Side-chain substitutions in a nanobody designed against a GCN5-related N-acetyltransferase

A loop tyrosine, offering both an aromatic ring and hydrogen-bonding groups, marks the site considered here on a GCN5-related N-acetyltransferase from Cyanophyceae. The site also includes a helix and a strand. All structures and binding outcomes below come from computational prediction, and none is measured.

Target sequence: MLQVTYKTNLDNVDWHQMKSVLRADAFDNGRSHAQLKKSFENSYATCIAYADNQIIGTARVLSDGVCNAYIVDVWTLTIYRRQGIARTMMQIILEKLKGQHVYLTQVASYLFTAQDRLMANS

Starting nanobody: QVQLVESGGGLVQPRGSLRLSCAASGFTLSSAFTSWYRQAPGKEREMVSTIGAGTGSTNYSDSVKGRFTISRDNAKNTVYLHMNSLKPEDTAVYYCNALLRGGTPWGQGTQVTVSS

The two are predicted to dock like this:
Amino acid sequence: MLQVTYKTNLDNVDWHQMKSVLRADAFDNGRSHAQLKKSFENSYATCIAYADNQIIGTARVLSDGVCNAYIVDVWTLTIYRRQGIARTMMQIILEKLKGQHVYLTQVASYLFTAQDRLMANS
Amino acid sequence: QVQLVESGGGLVQPRGSLRLSCAASGFTLSSAFTSWYRQAPGKEREMVSTIGAGTGSTNYSDSVKGRFTISRDNAKNTVYLHMNSLKPEDTAVYYCNALLRGGTPWGQGTQVTVSS
């Protein structure tokens, strides 16, 4: 059975592996491994899903910790979609965002339509 | 029973070439996310190359980009790593890994040694 581990810290993240899996799964926007590292390190909160020590899912949050939180870089490896991985990452992240207005920006729309995909997707 | 078996390793001179094979049984590699890893003595295992499911996007680590090519032959249910312009620092045990909906099998590894 597939066992998925979720980590909310960035200890020992293999950023070259993250770049490789994102590119091979067609979820790459041209960031280098160093730029990915910087993006995640500058995040208010992060969640990375692993199978057998390999990165299979990401999500990160841009926030001041007070009022507004934007969930970005939401991704799950295509072959593992529809198994609750994205839902689990969101549950973990939302615990850190209590009291804030939460926005999903994965779609082309921002504040007013981005939430439809996250709220309907589980 | 799912299984991956690597082959094609050996001793080669610098600037030489090798082709590694990763043959799968019990599942179809076109439905898997397949990677080559390597582990040199005293070092951690590192990802070398990856090929995605379906039509298969590919990616390479910076250390092998331009020298190695990953490919998949669906008829033979085998993934290859074509290694060119080999250097002594490529010496390692090479492992094949597949990510499947039902698991993450690994092969036993094949030794590649590039003599100086």
């Amino acid at each position: 059975m597939l066992q998925v581990t979720y980590k909310t810290n960035l200890d020992n993240v293999d950023w070259h592996q993250m770049k490789s899996v994102l590119r091979a799964d067609a979820f790459d926007n041209g960031r280098s491994h160093a730029q990915l590292k910087k993006s995640f390190e500058n995040s208010y909160a992060t969640c990375i899903a692993y199978a057998d020590n390999q990165i299979i899912g990401t999500a990160r949050v841009l926030s001041d910790g007070v009022c507004n939180a934007y969930i970005v870089d939401v991704w799950t490896l295509t072959i593992y979609r529809r198994q609750g991985i994205a839902r689990t990452m969101m549950q973990i992240i939302l615990e850190k965002l209590k009291g804030q207005h939460v926005y999903l920006t994965q779609v082309a729309s921002y504040l007013f339509t981005a939430q439809d995909r996250l709220m309907a997707n589980s | 029973q799912v299984q991956l078996v690597e082959s094609g390793g050996g001793l080669v001179q610098p600037r030489g070439s090798l082709r590694l094979s990763c043959a799968a049984s019990g599942f179809t590699l076109s439905s898997a996310f397949t990677s080559w890893y390597r582990q040199a003595p005293g070092k951690e295992r590192e990802m070398v190359s990856t090929i995605g499911a379906g039509t298969g996007s590919t990616n390479y680590s910076d250390s092998v980009k331009g020298r190695f090519t990953i490919s998949r032959d669906n008829a033979k249910n085998t993934v290859y790593l074509h290694m060119n312009s080999l250097k002594p620092e490529d010496t390692a045990v090479y492992y094949c890994n597949a990510l499947l909906r039902g698991g993450t099998p690994w092969g036993q590894g094949t030794q590649v040694t590039v003599s100086s």

Numbering runs sequentially along each chain and follows no antibody scheme. Initially, the binder's CDR2 lies against target helix residues S20, R23 and A24, while CDR3 reaches target D52, Q54 and the loop tyrosine, Y80. Each mutant is made from, and compared with, the current lead, meaning the best design so far.

G52P, in CDR2, makes predicted binding weaker. The glycine only grazes target A24, whereas proline rests against it. Binder M47 and T50 gain helix contacts, but binder F33, S57 and N59 lose their packing with target L77, A24 and R23, respectively, which may outweigh the gains.

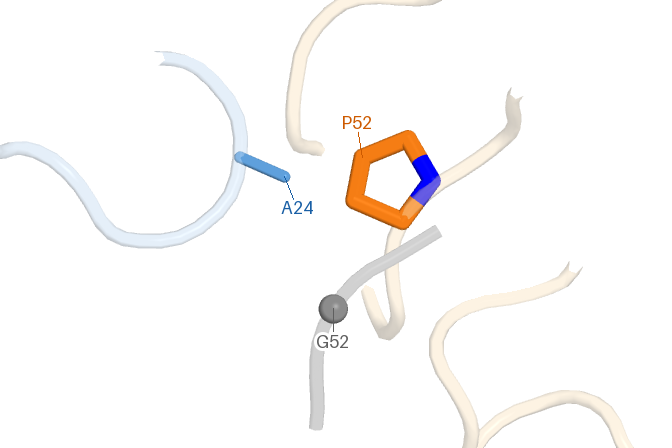
G52P beside target A24, with the old side chain gray, the new one orange and the target blue. In every panel, a dashed line is a polar contact in that particular model; the text follows the consensus of the predictions, so the two can differ.

With F33I, in CDR1, the modelled interaction gets stronger, and this mutant becomes the current lead. Isoleucine keeps the phenylalanine's contacts with target A24 and L77 but gives up V21. Binder M47 and S61 now meet target H16, and binder T50 meets target S20, so the smaller hydrophobic group may let the helix settle more favorably.

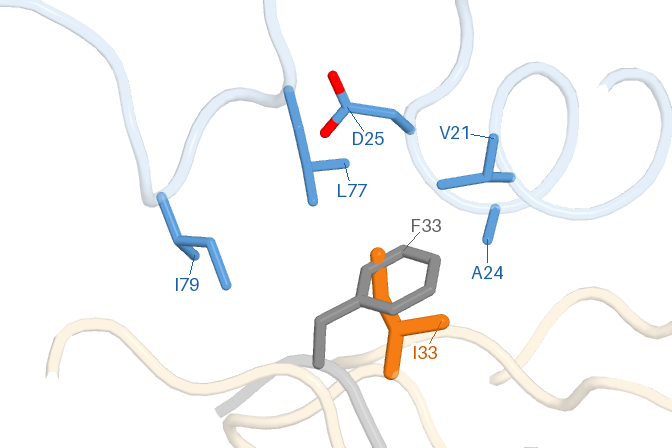
F33I among target V21, A24 and L77.

L99W, in CDR3, weakens predicted binding. Leucine lies against target L77, and tryptophan reaches V21 and Q54 as well. However, binder I33 leaves target L77, and hydrogen bonds to target Y80 and D52 disappear, suggesting that the bulky ring displaces its neighbors.

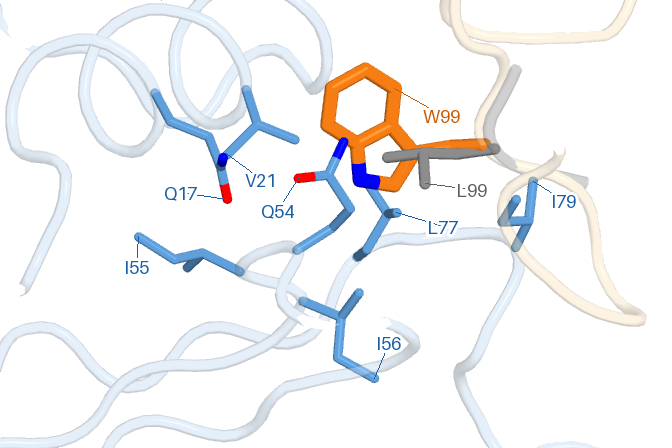
L99W with target V21, Q54 and L77.

Combining N59D and N97P makes the modelled interaction much weaker. At binder position 59, aspartate retains the asparagine's contacts with target S20 and R23. Proline at 97 has no amide side chain and loses the hydrogen bond to target Q54. That loss is a plausible cause, although the substitutions are not tested separately.

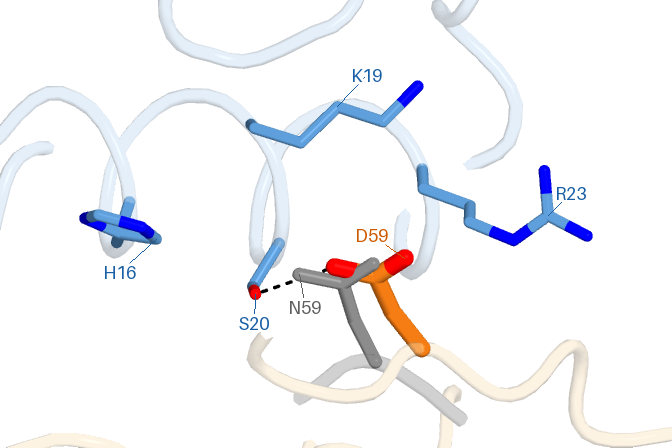
N59D near target K19, S20 and R23.

Predicted binding is stronger with L100E, which joins F33I in the current lead. Both leucine and glutamate hydrogen-bond to target Y80 through the binder backbone. Elsewhere, binder L99 gains packing with target Q54, and binder M47 trades target Q17 for S20. These shifts do not clearly explain the improvement.

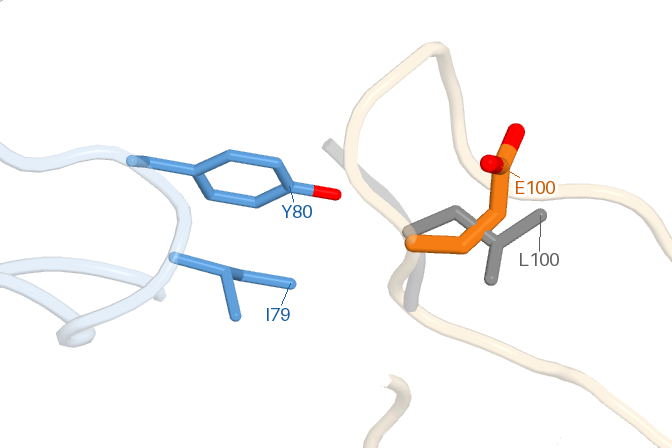
L100E beside target I79 and Y80.

The same substitution one residue earlier, L99E, leaves predicted binding far weaker. Leucine sits against target Q54 and L77, whereas the mutant cannot be placed reliably on the target. The cost of burying a charge in a partly hydrophobic spot is a likely reason.

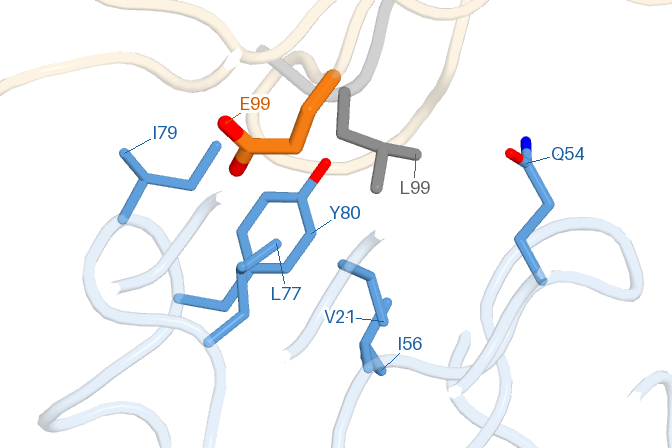
L99E overlaid on the earlier pose, with target Q54, L77 and Y80.

When T58H and G103Y are introduced together, the modelled interaction gets much weaker. In the current lead, the backbones of these binder residues hydrogen-bond to target R23 and Y80, respectively. No dependable complex emerges for the mutant, and either substitution could be responsible.

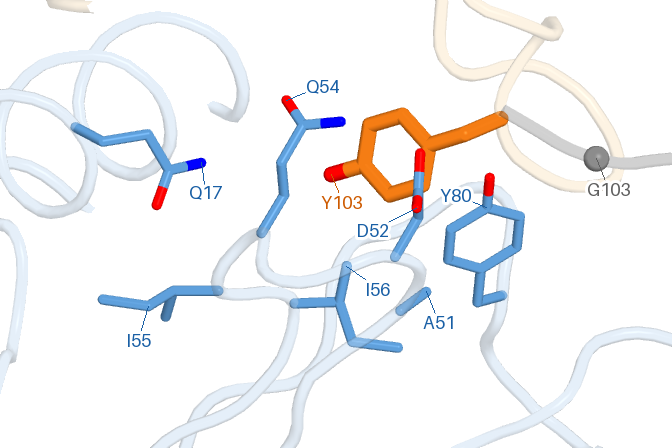
G103Y overlaid on the earlier pose, with target D52, Q54 and Y80.

G103F alone makes predicted binding much weaker, again without a well-defined complex. Glycine may supply the close approach or flexibility needed for its backbone hydrogen bond to target Y80. An aromatic side chain here could therefore account for the preceding result too.

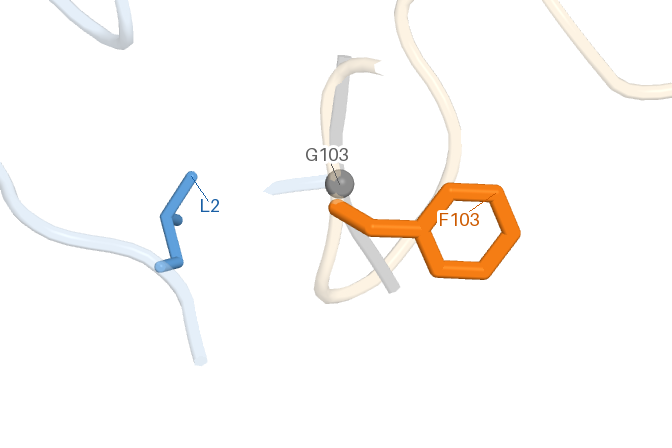
G103F with target L2.

The pair N59Q and L99I leaves predicted binding essentially unchanged and is not kept. Glutamine shifts the hydrogen bond from target S20 to R23 and adds packing with K19. Isoleucine keeps target Q54 but exchanges L77 for Y80. Both conservative changes may be tolerated, or their effects may cancel.

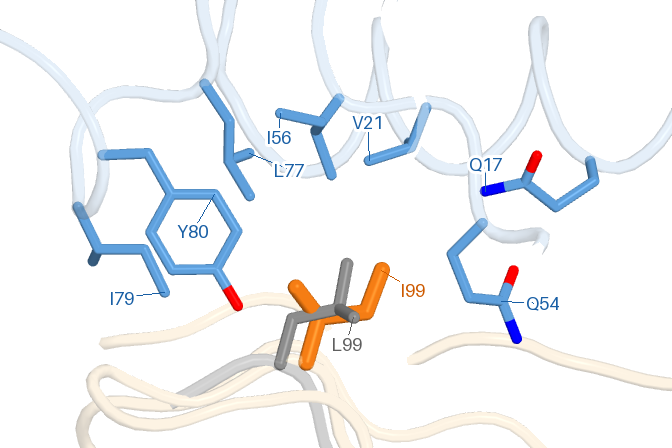
L99I among target Q54, L77 and Y80.

L99Q greatly weakens the modelled interaction. Glutamine preserves the leucine's packing with target Q54 and L77 and adds a hydrogen bond to the backbone of target I55, while binder W106 loses its bond to target D52. The new bond probably fails to repay the cost of removing a polar amide from water.

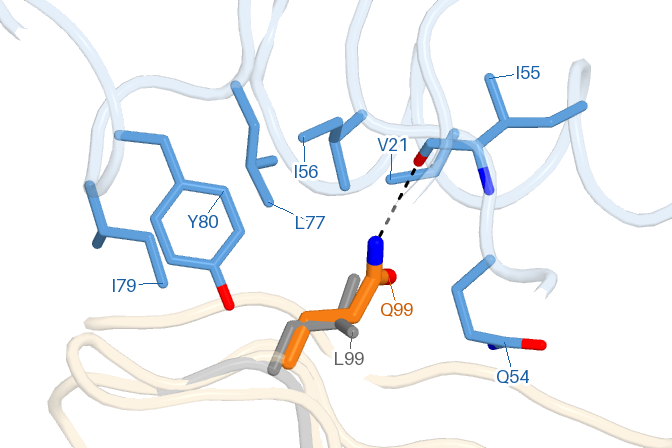
L99Q with target Q54, I55 and L77.

With G52P and N59Y together, predicted binding is stronger, and both enter the current lead. Proline again rests on target A24. Tyrosine gives up the asparagine's hydrogen bond to target S20 but spreads across K19, S20 and R23, where the long lysine and arginine side chains can support a ring. Binder T50 now hydrogen-bonds to target S20, and binder S57 forms a backbone-to-backbone bond with target R23. Since G52P alone is unfavorable in the starting design, the gain may come from the tyrosine or from the combination.

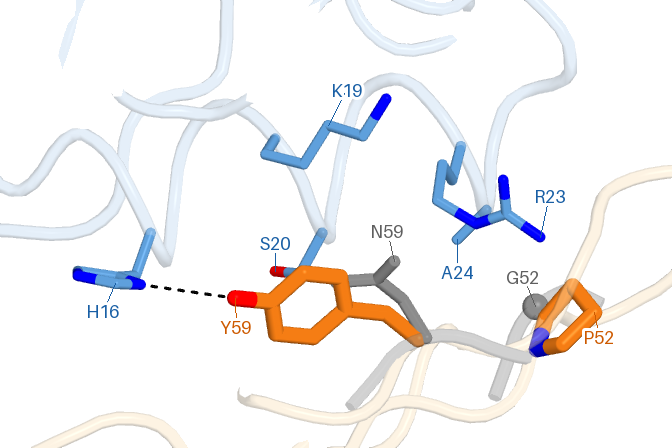
N59Y and G52P with target K19, S20, R23 and A24.

G102S makes no appreciable difference to the modelled interaction and is not retained. Glycine has no persistent target contact, and serine merely brushes target M1 and L2, consistent with a position at the fringe of the interface.

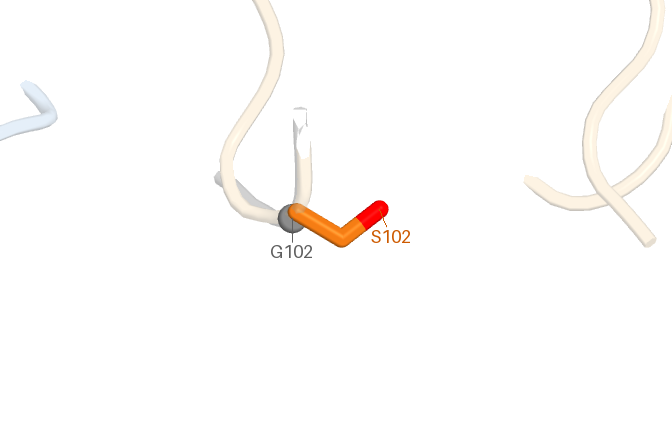
G102S, with no target residue near enough to draw.

Y59N combined with L99I gives weaker predicted binding. Asparagine hydrogen-bonds to target S20 and R23 but loses K19, and binder T50 loses its bond to target S20. Isoleucine again swaps target L77 for Y80. Removal of the ring is the likelier cause, given the earlier neutral pair containing L99I, but this remains an inference.

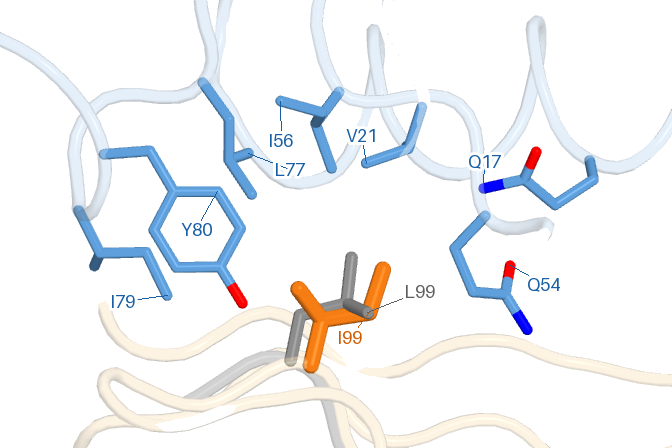
L99I near target V21, Q54, L77 and Y80.

The modelled interaction gets far weaker with I33F and T104Y. In the current lead, binder I33 contacts target A24 and L77, and binder T104 contacts target A51. The mutant has no trustworthy bound arrangement, so crowding by either ring is possible but unconfirmed.

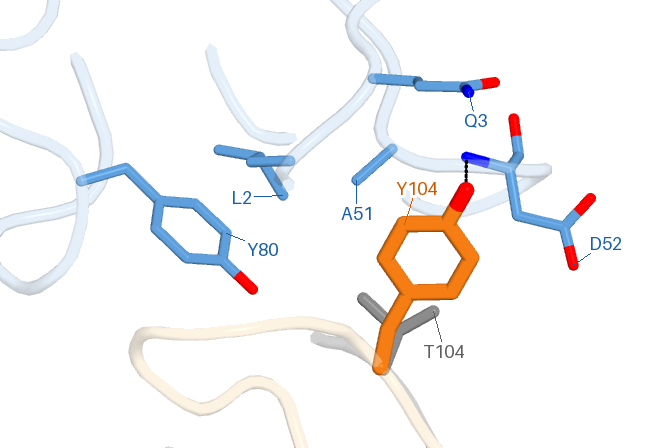
T104Y with target A51, D52 and Y80.

Y59A sharply weakens predicted binding. Alanine still touches target S20 but cannot reach K19 or R23, and the hydrogen bond from binder T50 to target S20 disappears. This single substitution supports the view that the tyrosine's broad contact helps hold CDR2 against the helix.

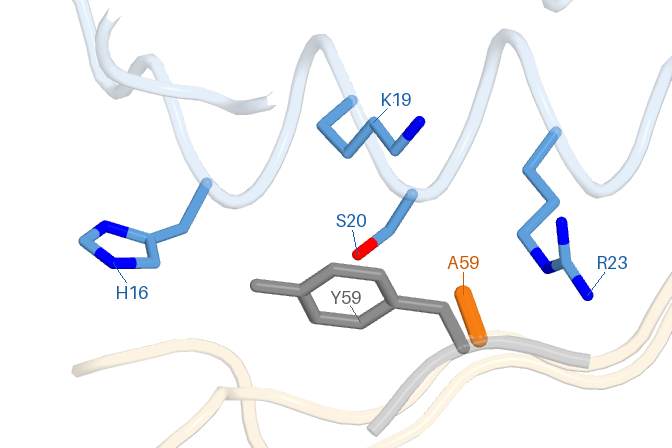
Y59A beside target K19, S20 and R23.

After T104F, predicted binding is much weaker. Threonine contacts only target A51, while phenylalanine extends to D52, Q54 and Y80. Yet binder N97 and T50 lose their hydrogen bonds to target Q54 and S20, and binder I33 parts from target L77. The ring appears to gain local contact by unsettling the wider interface.

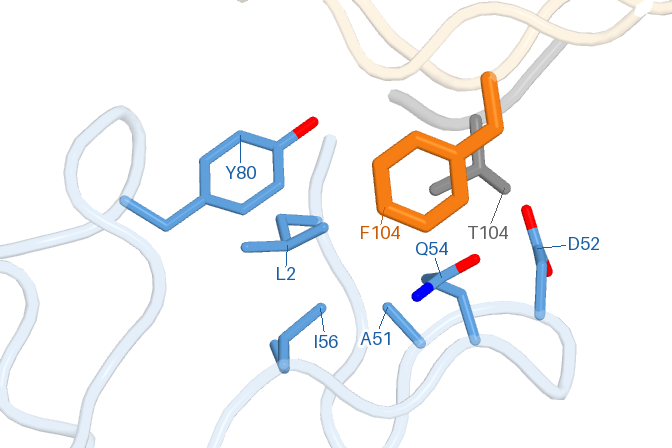
T104F among target A51, D52, Q54 and Y80.

Together, I33G and Y59S make the modelled interaction much weaker. They remove the isoleucine that meets target A24 and L77 and the ring that covers target K19, S20 and R23, and the binder's placement becomes uncertain. Lost packing is a reasonable explanation, although each substitution's share is unknown.

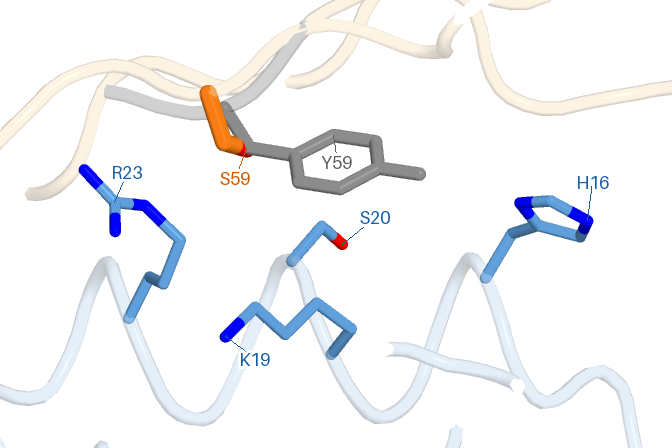
Y59S overlaid on the earlier pose, with target K19, S20 and R23.

G56M, in CDR2, leaves predicted binding far weaker. Glycine skims target R23, A24 and A26, and methionine makes only glancing contact with R23. Neighboring binder S57 loses its backbone bond to target R23, and binder M47 loses target S20. Glycine may thus matter through the loop shape it permits.

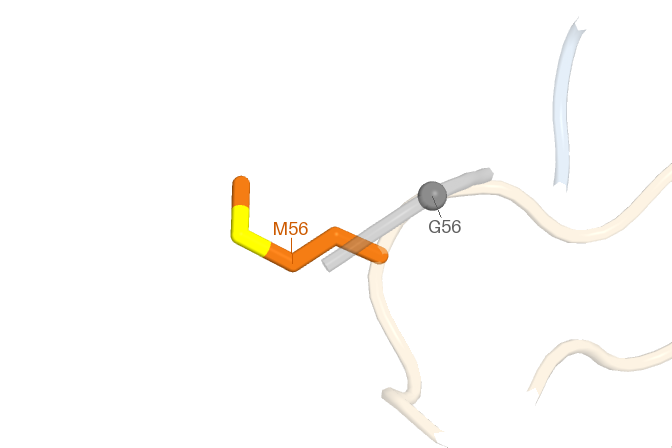
G56M, with the old binder overlaid on the new pose and no target residue near enough to draw.

The best design overall carries F33I, G52P, N59Y and L100E. Its predicted binding is far stronger than that of the starting nanobody, and its interface is modelled with confidence.

Final sequence: QVQLVESGGGLVQPRGSLRLSCAASGFTLSSAITSWYRQAPGKEREMVSTIPAGTGSTYYSDSVKGRFTISRDNAKNTVYLHMNSLKPEDTAVYYCNALERGGTPWGQGTQVTVSS

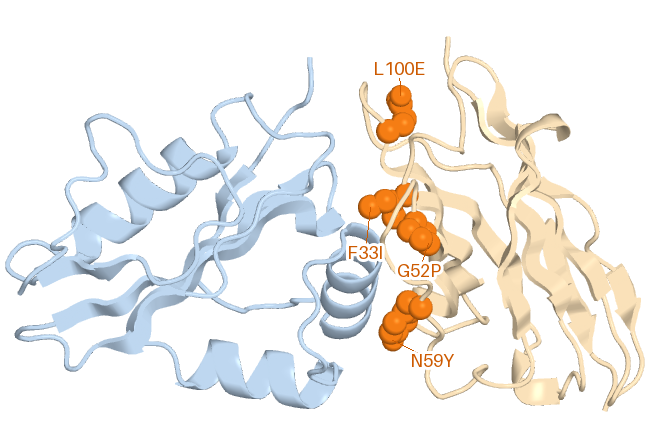
The whole final complex, with the target pale blue, the binder pale orange and side chains that differ from the start as orange spheres.

The predictions favor a binder that covers the target helix with tyrosine at position 59, against target K19, S20 and R23, and uses medium-sized aliphatic residues around target L77: isoleucine at 33 and leucine, or possibly isoleucine, at 99. Binder P52 is favored only in the design that also gains Y59, and glutamate is preferred to leucine at 100. Hydrogen bonds complete the interface, from binder Y37 and N97 to target Q54, from binder T50 to target S20, and from the CDR2 and CDR3 backbones to target R23 and Y80, respectively.

On the binder, the predictions argue against charged, polar or bulky aromatic residues at 99, very small residues at 59, aromatic rings at 103 or 104, and a long side chain in place of G56. At this site, added local contact is a poor trade when it disturbs packing and hydrogen bonds elsewhere.